Fitting a nanobody to a surface that is both charged and greasy

Some protein surfaces offer a binder one clear theme, such as an oily patch or a cluster of charge. The site studied here offers both at once. The target is undecaprenyl-phosphate 4-deoxy-4-formamido-L-arabinose transferase from Eubacteriales, in a sequence that may be only one domain of it. On one side of the site a helix presents R46, D50, V53 and R54, so that a single nonpolar residue sits among three charged ones. Beside it runs a strand carrying D59, L60, V61 and F62, acidic at one end and greasy along the rest. Loop residues E32, K57 and C58 complete the site. A good binder must cover the greasy parts without leaving the charged and polar groups poorly matched.

The binder is a nanobody, a single antibody domain that meets its target mainly through three loops, CDR1, CDR2 and CDR3. Both chains are numbered sequentially from the first residue shown, not by an antibody scheme. Every structure and every binding outcome described here was computed, and none was measured.

Target sequence: MNITDVAIIIPCYNPDEKFINFLNDLTEAGYENIIVINDGSKKDTRHFFDEAVRKYKCDLVFHSINLGQGRAYKTGFNYYLSDACGGGV

Starting nanobody: QVQLQESGGGLVQAGGSLRLSCAVSGISASTANFYWYRQAPGKQRELVAIIVTSGFILYADSAKGRFTISRDNTKNTVYLQMDNLKPEDTAVYYCNAYRRGRDYWGQGTQVTVSS

The predicted pose of the binder on its target:
Amino acid sequence: MNITDVAIIIPCYNPDEKFINFLNDLTEAGYENIIVINDGSKKDTRHFFDEAVRKYKCDLVFHSINLGQGRAYKTGFNYYLSDACGGGV
Amino acid sequence: QVQLQESGGGLVQAGGSLRLSCAVSGISASTANFYWYRQAPGKQRELVAIIVTSGFILYADSAKGRFTISRDNTKNTVYLQMDNLKPEDTAVYYCNAYRRGRDYWGQGTQVTVSS
Repeated sequence: MNITDVAIIIPCYNPDEKFINFLNDLTEAGYENIIVINDGSKKDTRHFFDEAVRKYKCDLVFHSINLGQGRAYKTGFNYYLSDACGGGV
Repeated sequence: QVQLQESGGGLVQAGGSLRLSCAVSGISASTANFYWYRQAPGKQRELVAIIVTSGFILYADSAKGRFTISRDNTKNTVYLQMDNLKPEDTAVYYCNAYRRGRDYWGQGTQVTVSS
């Protein structure tokens, strides 16, 4: 398994600038399959998720309310498995 | 092989509407993020709209309130509905799919809006 086959799952609640710095570090390290879980964040943090999708090409999955970091990891993992099983070539 | 085929462009009067289609083959449209870009002569390509695999949608400021991106998984097709068109919307429109670090591009479709 190489770095491009790895899914990075990021549970995210009310992100700040550190979130963007982390995405930049991941993409500079060559990770190309990043799934962000918006775990019920406040609306004024929306622009961080917009940037993740626009600039860093992330997938974005969201919860309508905060469900906690462990639940967000499960959501991201289930989402990745569904895509991997259903993806075409 | 993954292929994207845009259609639906053409000449339209200002205030009119067009619906662009991006027919997808080689992958299910549900498994990739889709982007509409446009490029006018002499200008840099600019983002218009995004729909990701989960259904989250993002519009550029120039498109908000006038354009609607959508996806029909049964037809394996992504759409850009463009309403209240202005001469400034004249450009070649490109469909782009991103999946696991790979970009796929269509050939583009010309939209020309006359005043």

In the starting model, CDR2 covered the helix and the strand, CDR1 lay near K57, C58 and D59, and CDR3 reached E32, K57 and the acidic D83. Each round below changed one or more binder residues in the working design, meaning the best design so far.

The first round made two changes, Y35S in CDR1 and F56V in CDR2. Y35 had packed against the target's K57, while F56 had covered R46, V53 and L60. Next to the working design, the double variant was predicted to bind the target far worse. The model found no placement it could trust, so no new contacts can be read, and the working design stayed as it was. Both changes replaced an aromatic ring with something much smaller, and lost contact area is a likely reason, though the two effects cannot be separated.

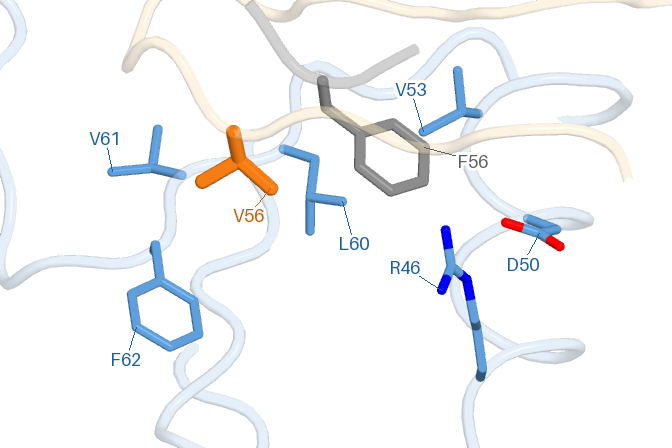
Close-up of F56V, with the old side chain in gray, the new one in orange and target residues R46, D50, V53, L60, V61 and F62 in blue. These views use one predicted model apiece and draw its polar contacts as dashes; the discussion ignores those that don't recur across predictions.

The second round returned to F56, now as F56D, and paired it with S54T. S54, also in CDR2, had hydrogen bonded to the backbone of L60 and packed on V61. In silico, the paired variant's predicted affinity declined sharply relative to the working design, which was kept. Again no reliable pose emerged. Aspartate is small and negatively charged, probably a poor replacement for a ring that had rested partly on V53 and L60, but S54T may have contributed.

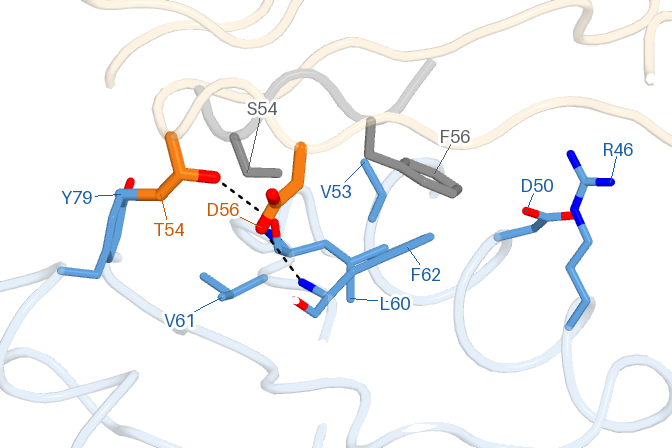
Close-up of F56D and S54T, with target residues R46, D50, V53, L60, V61, F62 and Y79.

The third round combined T31K in CDR1 with I50M and T53V in CDR2. T31 had packed on G87 and I50 on V53 and R54, while T53 had hydrogen bonded to D59 and Y79. Together, T31K, I50M and T53V were predicted to weaken binding greatly, and they were dropped. The model could not place the variant with confidence. Valine's side chain cannot hydrogen bond as threonine's does, which may have hurt beside D59, but the round does not isolate that change.

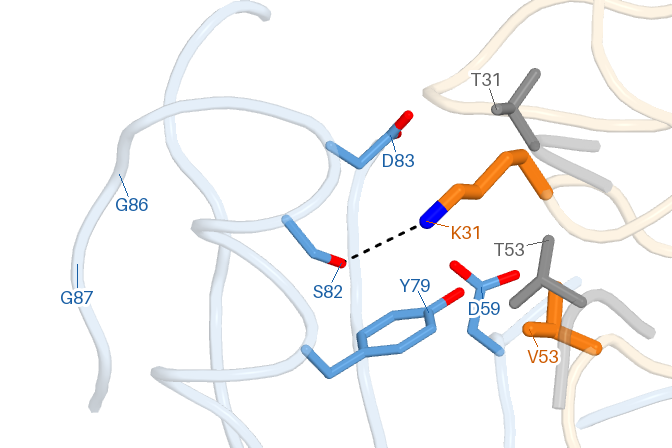
Close-up of T31K and T53V, with target residues D59, Y79, S82, D83, G86 and G87.

The fourth round made S54G in CDR2 along with N96D and Y98F in CDR3. S54 had its hydrogen bond to the backbone of L60, N96 came only marginally near K57, and Y98 hydrogen bonded to the backbone of E32 while packing on K57. Looking at S54G, N96D and Y98F together, the predicted binding verdict was strongly unfavorable. The working design was unchanged, and the variant's pose was too uncertain to interpret. Glycine and phenylalanine both remove a side-chain hydroxyl that had been hydrogen bonded, so the loss of polar contacts is a reasonable suspect.

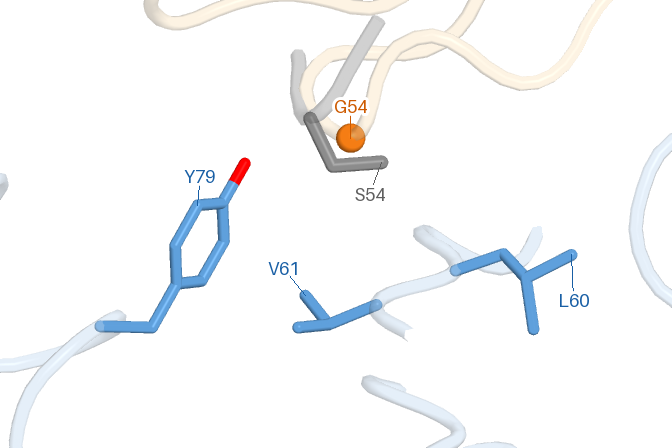
Close-up of S54G, with target residues L60, V61 and Y79.

The fifth round tried Y35F with F56V. Y35 still packed on K57, and F56 still covered R46, V53 and L60. Next to the working design, this variant was predicted to bind the target far worse, so it was set aside, once more without a dependable pose. Here position 35 kept its aromatic ring, yet the result was as poor as with serine. That casts suspicion on F56V, the change common to both rounds, without proving its guilt.

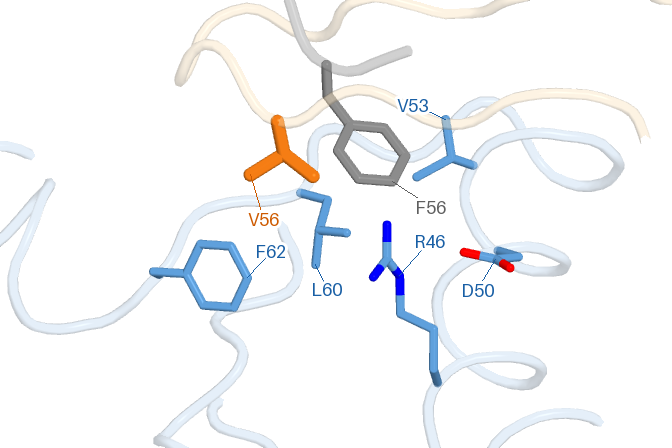
Close-up of F56V, with target residues R46, D50, V53, L60 and F62.

The sixth round joined F34M in CDR1 to T53I and I57T in CDR2. F34 had no lasting contact with the target, T53 bonded to D59 and Y79, and I57 lay only at the fringe of R46. In silico, the triple variant's predicted affinity declined steeply relative to the working design, which remained in place. No pose could be relied on. Of the three residues, T53 had the most to lose, since isoleucine, like valine, has no side-chain group to hydrogen bond with D59.

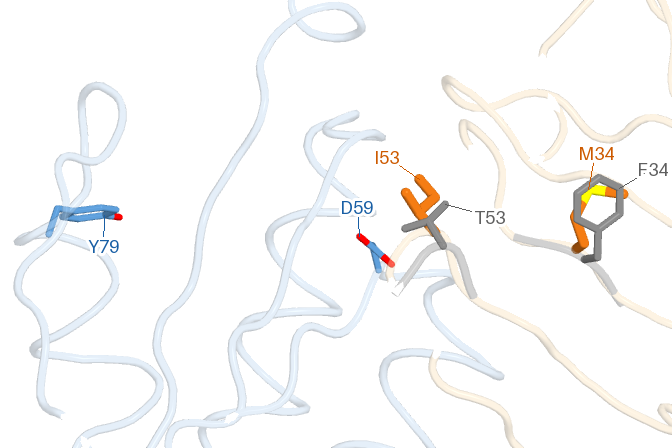
Close-up of T53I and F34M, with target residues D59 and Y79.

The seventh round made a single change, L58T, near the end of CDR2, where L58 had packed on D50 and R54 of the helix. L58T was predicted to have essentially no effect on binding, and the working design was retained. In the model, T58 hydrogen bonded to D50 in place of the leucine's packing, while T31 lost its contact with G87. A polar contact with an acidic residue may roughly have paid for the lost greasy surface.

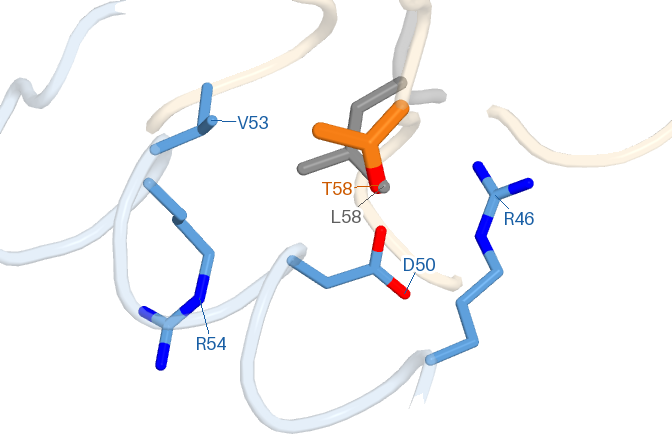
Close-up of L58T, with target residues R46, D50, V53 and R54.

The eighth round changed N33Q in CDR1 together with Y98E and R99N in CDR3. N33 had hydrogen bonded to the backbone of C58, Y98 to the backbone of E32, and R99 had formed a salt bridge with D83. Looking at these three changes, the predicted binding verdict was strongly unfavorable, and none was kept. The model gave no firm placement. Y98E puts a negative charge near E32, and R99N removes a positive one facing D83, so unfavorable electrostatics are a plausible cause.

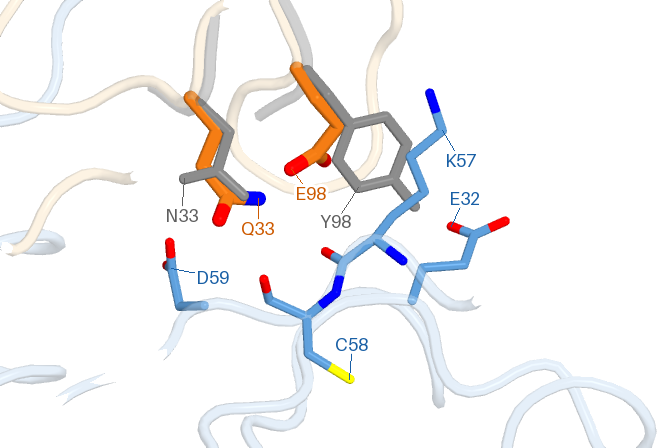
Close-up of N33Q and Y98E, laid onto the earlier design's pose, with target residues E32, K57, C58 and D59.

The ninth round paired F56Y in CDR2 with R100S in CDR3. F56 covered R46, V53 and L60, while R100 formed a salt bridge with D83 and packed on A84. Next to the working design, this variant was predicted to bind the target better, and it became the new working design. Y56 packed on R46, L60 and F62 and hydrogen bonded to D50, while S100 made only slight contact with the target. T31 lost G87, T53 lost its bond to Y79, and the binder's K64 came near the like-charged R54. Tyrosine keeps the ring and adds a polar group that suits D50, a likely benefit, though R100S may have shared in it.

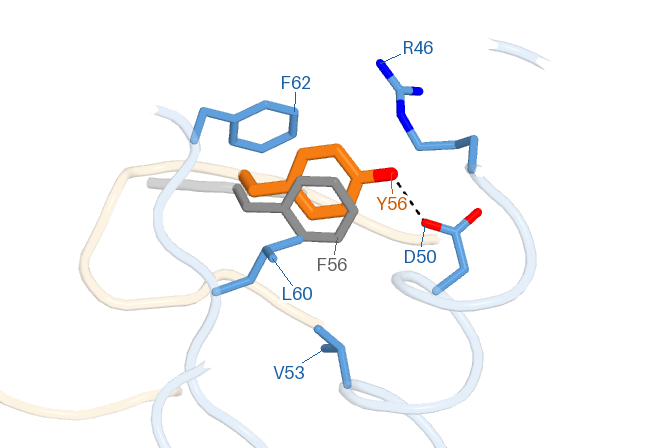
Close-up of F56Y, with target residues R46, D50, V53, L60 and F62.

The tenth round made N33I alone. In the new working design, N33 hydrogen bonded to the backbone of C58 and packed on D59. In silico, the N33I variant's predicted affinity improved over the working design, and the change was carried forward. I33 still packed on D59 but gave up the bond to C58. V52 gained packing on L60, and K64 no longer sat near R54, while Y35 and N96 lost contacts with K57. The larger nonpolar side chain may simply bury better here than asparagine did.

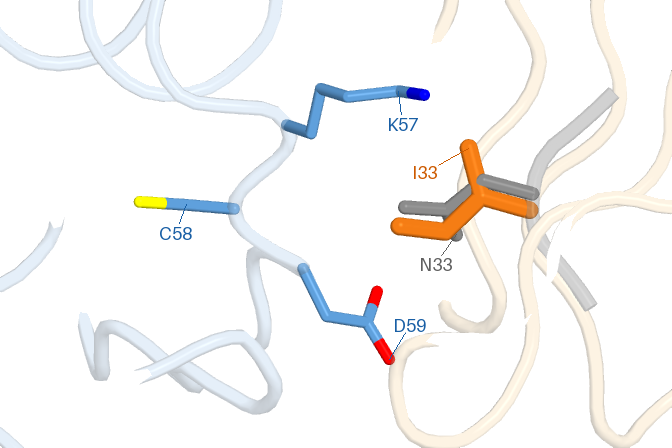
Close-up of N33I, with target residues K57, C58 and D59.

The eleventh round tested Y35A by itself. By now Y35 made only light contact with V53 and K57. Y35A was predicted to weaken binding, and tyrosine was kept. A35 had no lasting contact with the target, and I50 lost its packing on R54. Since nothing else was changed, the loss belongs to this position, and the missing aromatic bulk is its likeliest source.

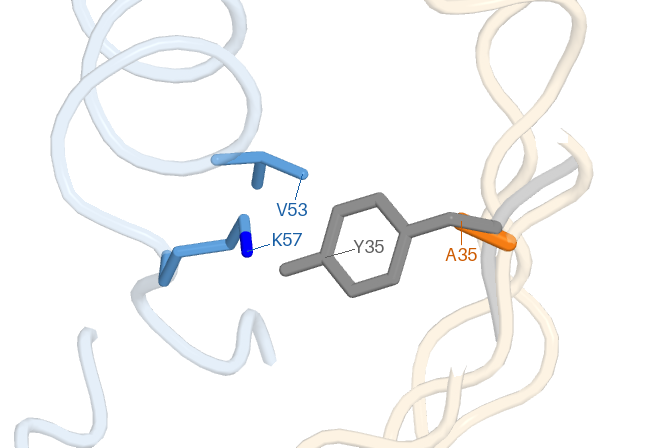
Close-up of Y35A, with target residues V53 and K57.

The twelfth round made L58V, where L58 packed on D50, V53 and R54. Looking at L58V, the predicted binding verdict was neutral, so the working design did not change. V58 kept D50 and V53 but no longer reached R54. Valine is smaller yet still nonpolar, which fits a modest loss of contact at no clear cost.

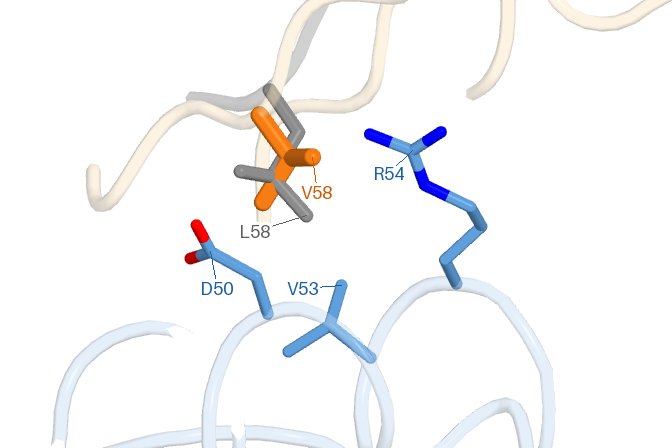
Close-up of L58V, with target residues D50, V53 and R54.

The thirteenth round repeated L58V and added A29L in CDR1 and Y98K in CDR3. A29 had no lasting target contact, L58 packed as before, and Y98 hydrogen bonded to the backbone of E32 and packed on K57. Next to the working design, the triple variant was predicted to bind the target better, and all three changes were adopted. K98 hydrogen bonded to the backbone of both E32 and K57, V58 packed on D50 and V53, and L29 still touched nothing steadily. Y37 gained a hydrogen bond to K57, while the binder's D103 lost its salt bridge there. L58V alone had been neutral, so the gain probably came from the other changes or the combination, with lysine's long, polar-tipped side chain a good candidate.

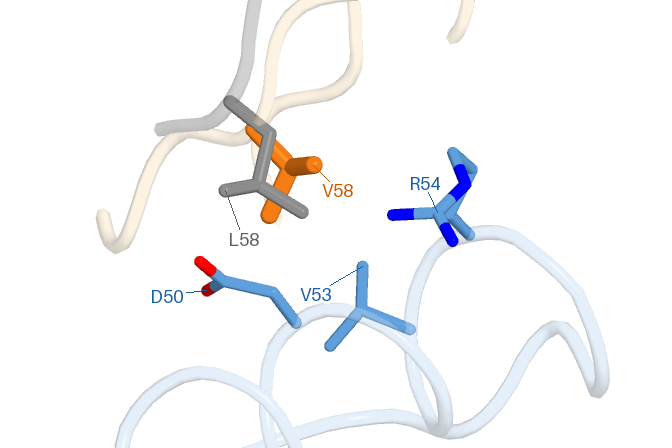
Close-up of L58V, with target residues D50, V53 and R54.

The fourteenth round made I33T, at the CDR1 position where I33 packed on D59. In silico, the I33T variant's predicted affinity declined sharply relative to the working design, which was kept. The whole pose shifted, and T33 had no steady contact. K98 formed a salt bridge with D59 and N96 bonded to K57, but V52 lost L60 and the backbone of T53 lost its hydrogen bond to D59. Threonine is smaller and more polar than isoleucine, so it probably fills this spot less well.

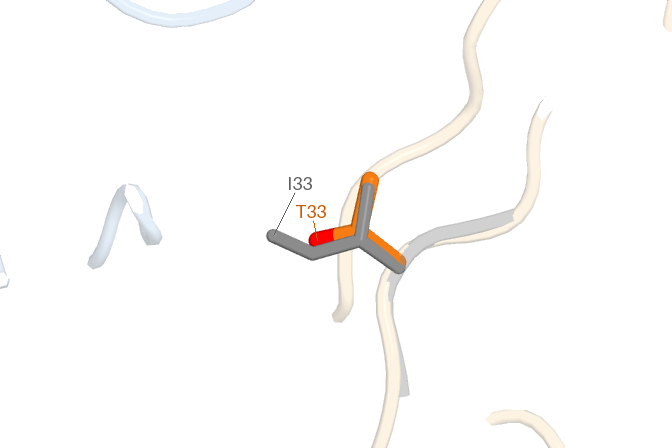
Close-up of I33T, with the old binder laid onto the new pose and no target residue close enough to be drawn.

The fifteenth round made S54Q. S54 hydrogen bonded to the backbone of L60 and packed on V61. S54Q was predicted to weaken binding, and serine stayed. Q54 still packed on V61, but its hydrogen bond went to the backbone of F62 instead. The count of interactions hardly changed, so the contacts do not fully explain the loss; glutamine's greater size may fit less comfortably.

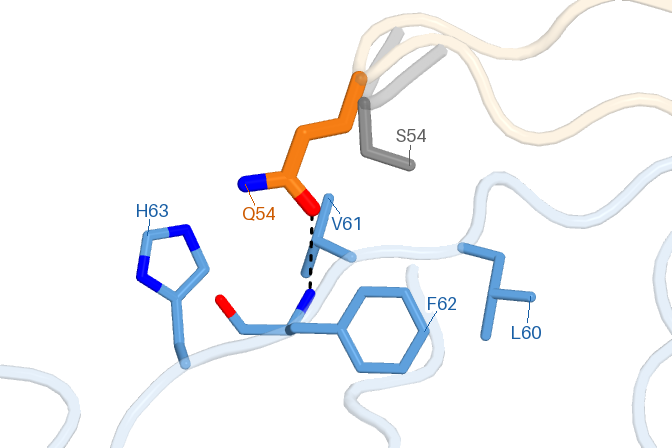
Close-up of S54Q, with target residues L60, V61, F62 and H63.

The sixteenth round combined I50Y in CDR2 with S100H in CDR3. I50 packed on V53 and R54, and S100 scarcely met N33 of the target. Looking at I50Y and S100H, the predicted binding verdict was strongly unfavorable, and the working design stood. The model had no settled pose to offer. Both new side chains are larger, and crowding is possible, especially at the better-packed position 50.

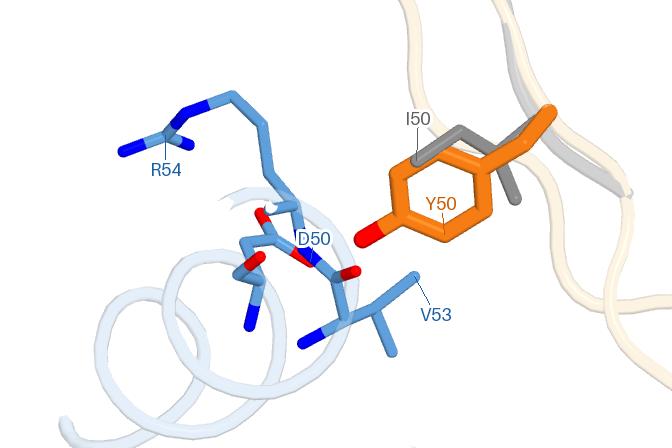
Close-up of I50Y, laid onto the earlier design's pose, with target residues D50, V53 and R54.

The seventeenth round made S54D and Y56F in CDR2 and S100T in CDR3. S54 bonded to the backbone of L60, Y56 hydrogen bonded to R46 and D50 while packing on R46, L60 and F62, and S100 made slight contact with N33. Next to the working design, this variant was predicted to bind the target worse, and it was not adopted. The pose shifted. D54 lost steady contact, F56 kept broad packing without the hydrogen bonds, and T53 lost D59. T100 gained several contacts, including a hydrogen bond to D83, but they did not make up the difference. Lost polar contacts in CDR2 are the likely reason, though no single change can be blamed.

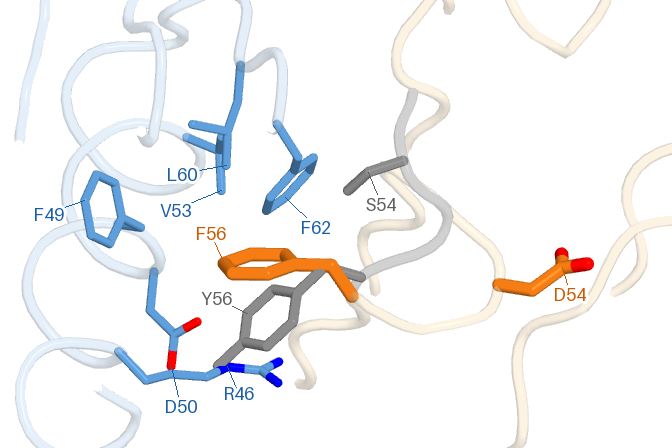
Close-up of Y56F and S54D, with the old binder laid onto the new pose and target residues R46, F49, D50, V53, L60 and F62.

The best design overall was therefore the one from the thirteenth round, which differs from the start by A29L, N33I, F56Y, L58V, Y98K and R100S. It was predicted to bind far better than the starting nanobody, and its modelled interface is held with moderate confidence.

Final nanobody: QVQLQESGGGLVQAGGSLRLSCAVSGISLSTAIFYWYRQAPGKQRELVAIIVTSGYIVYADSAKGRFTISRDNTKNTVYLQMDNLKPEDTAVYYCNAKRSGRDYWGQGTQVTVSS

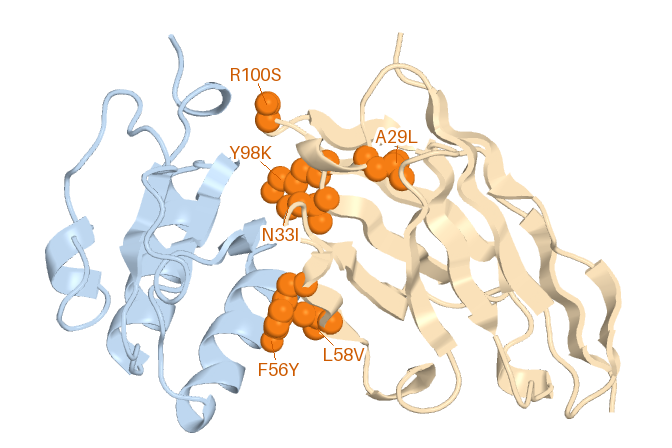
The whole final complex, with the target in pale blue, the binder in pale orange and the side chains that differ from the start shown as orange spheres.

What the predictions favor at this site is a CDR2 that is greasy in some places and precisely polar in others. Position 56 appears to want an aromatic ring, best as tyrosine, which can cover R46, L60 and F62 while hydrogen bonding to R46 and D50; valine and aspartate appeared only in failing combinations. Position 54 favors serine, small and able to bond to the backbone of L60. Glutamine was worse on its own, and threonine, glycine and aspartate all fared badly in company. Threonine at 53 should probably stay for its hydrogen bonds to D59, and isoleucine at 50 for its packing on V53 and R54, although their replacements were never tested alone. Position 58 is forgiving: leucine, valine and threonine were predicted to be about equal.

In CDR1, position 33 favors isoleucine against D59 over asparagine and, clearly, over threonine. Position 35 needs more than alanine, and tyrosine is the safe choice. In CDR3, lysine at 98 looks promising for reaching the backbone of E32 and K57, but it arrived with other changes; a negative charge there, near E32, is best avoided. The salt bridge from R100 to D83 proved dispensable in a combination that improved the design, so a charged pair is not automatically worth keeping. The broader lesson is to match each side chain to its own neighbors, and to test changes singly when the aim is to learn which one matters.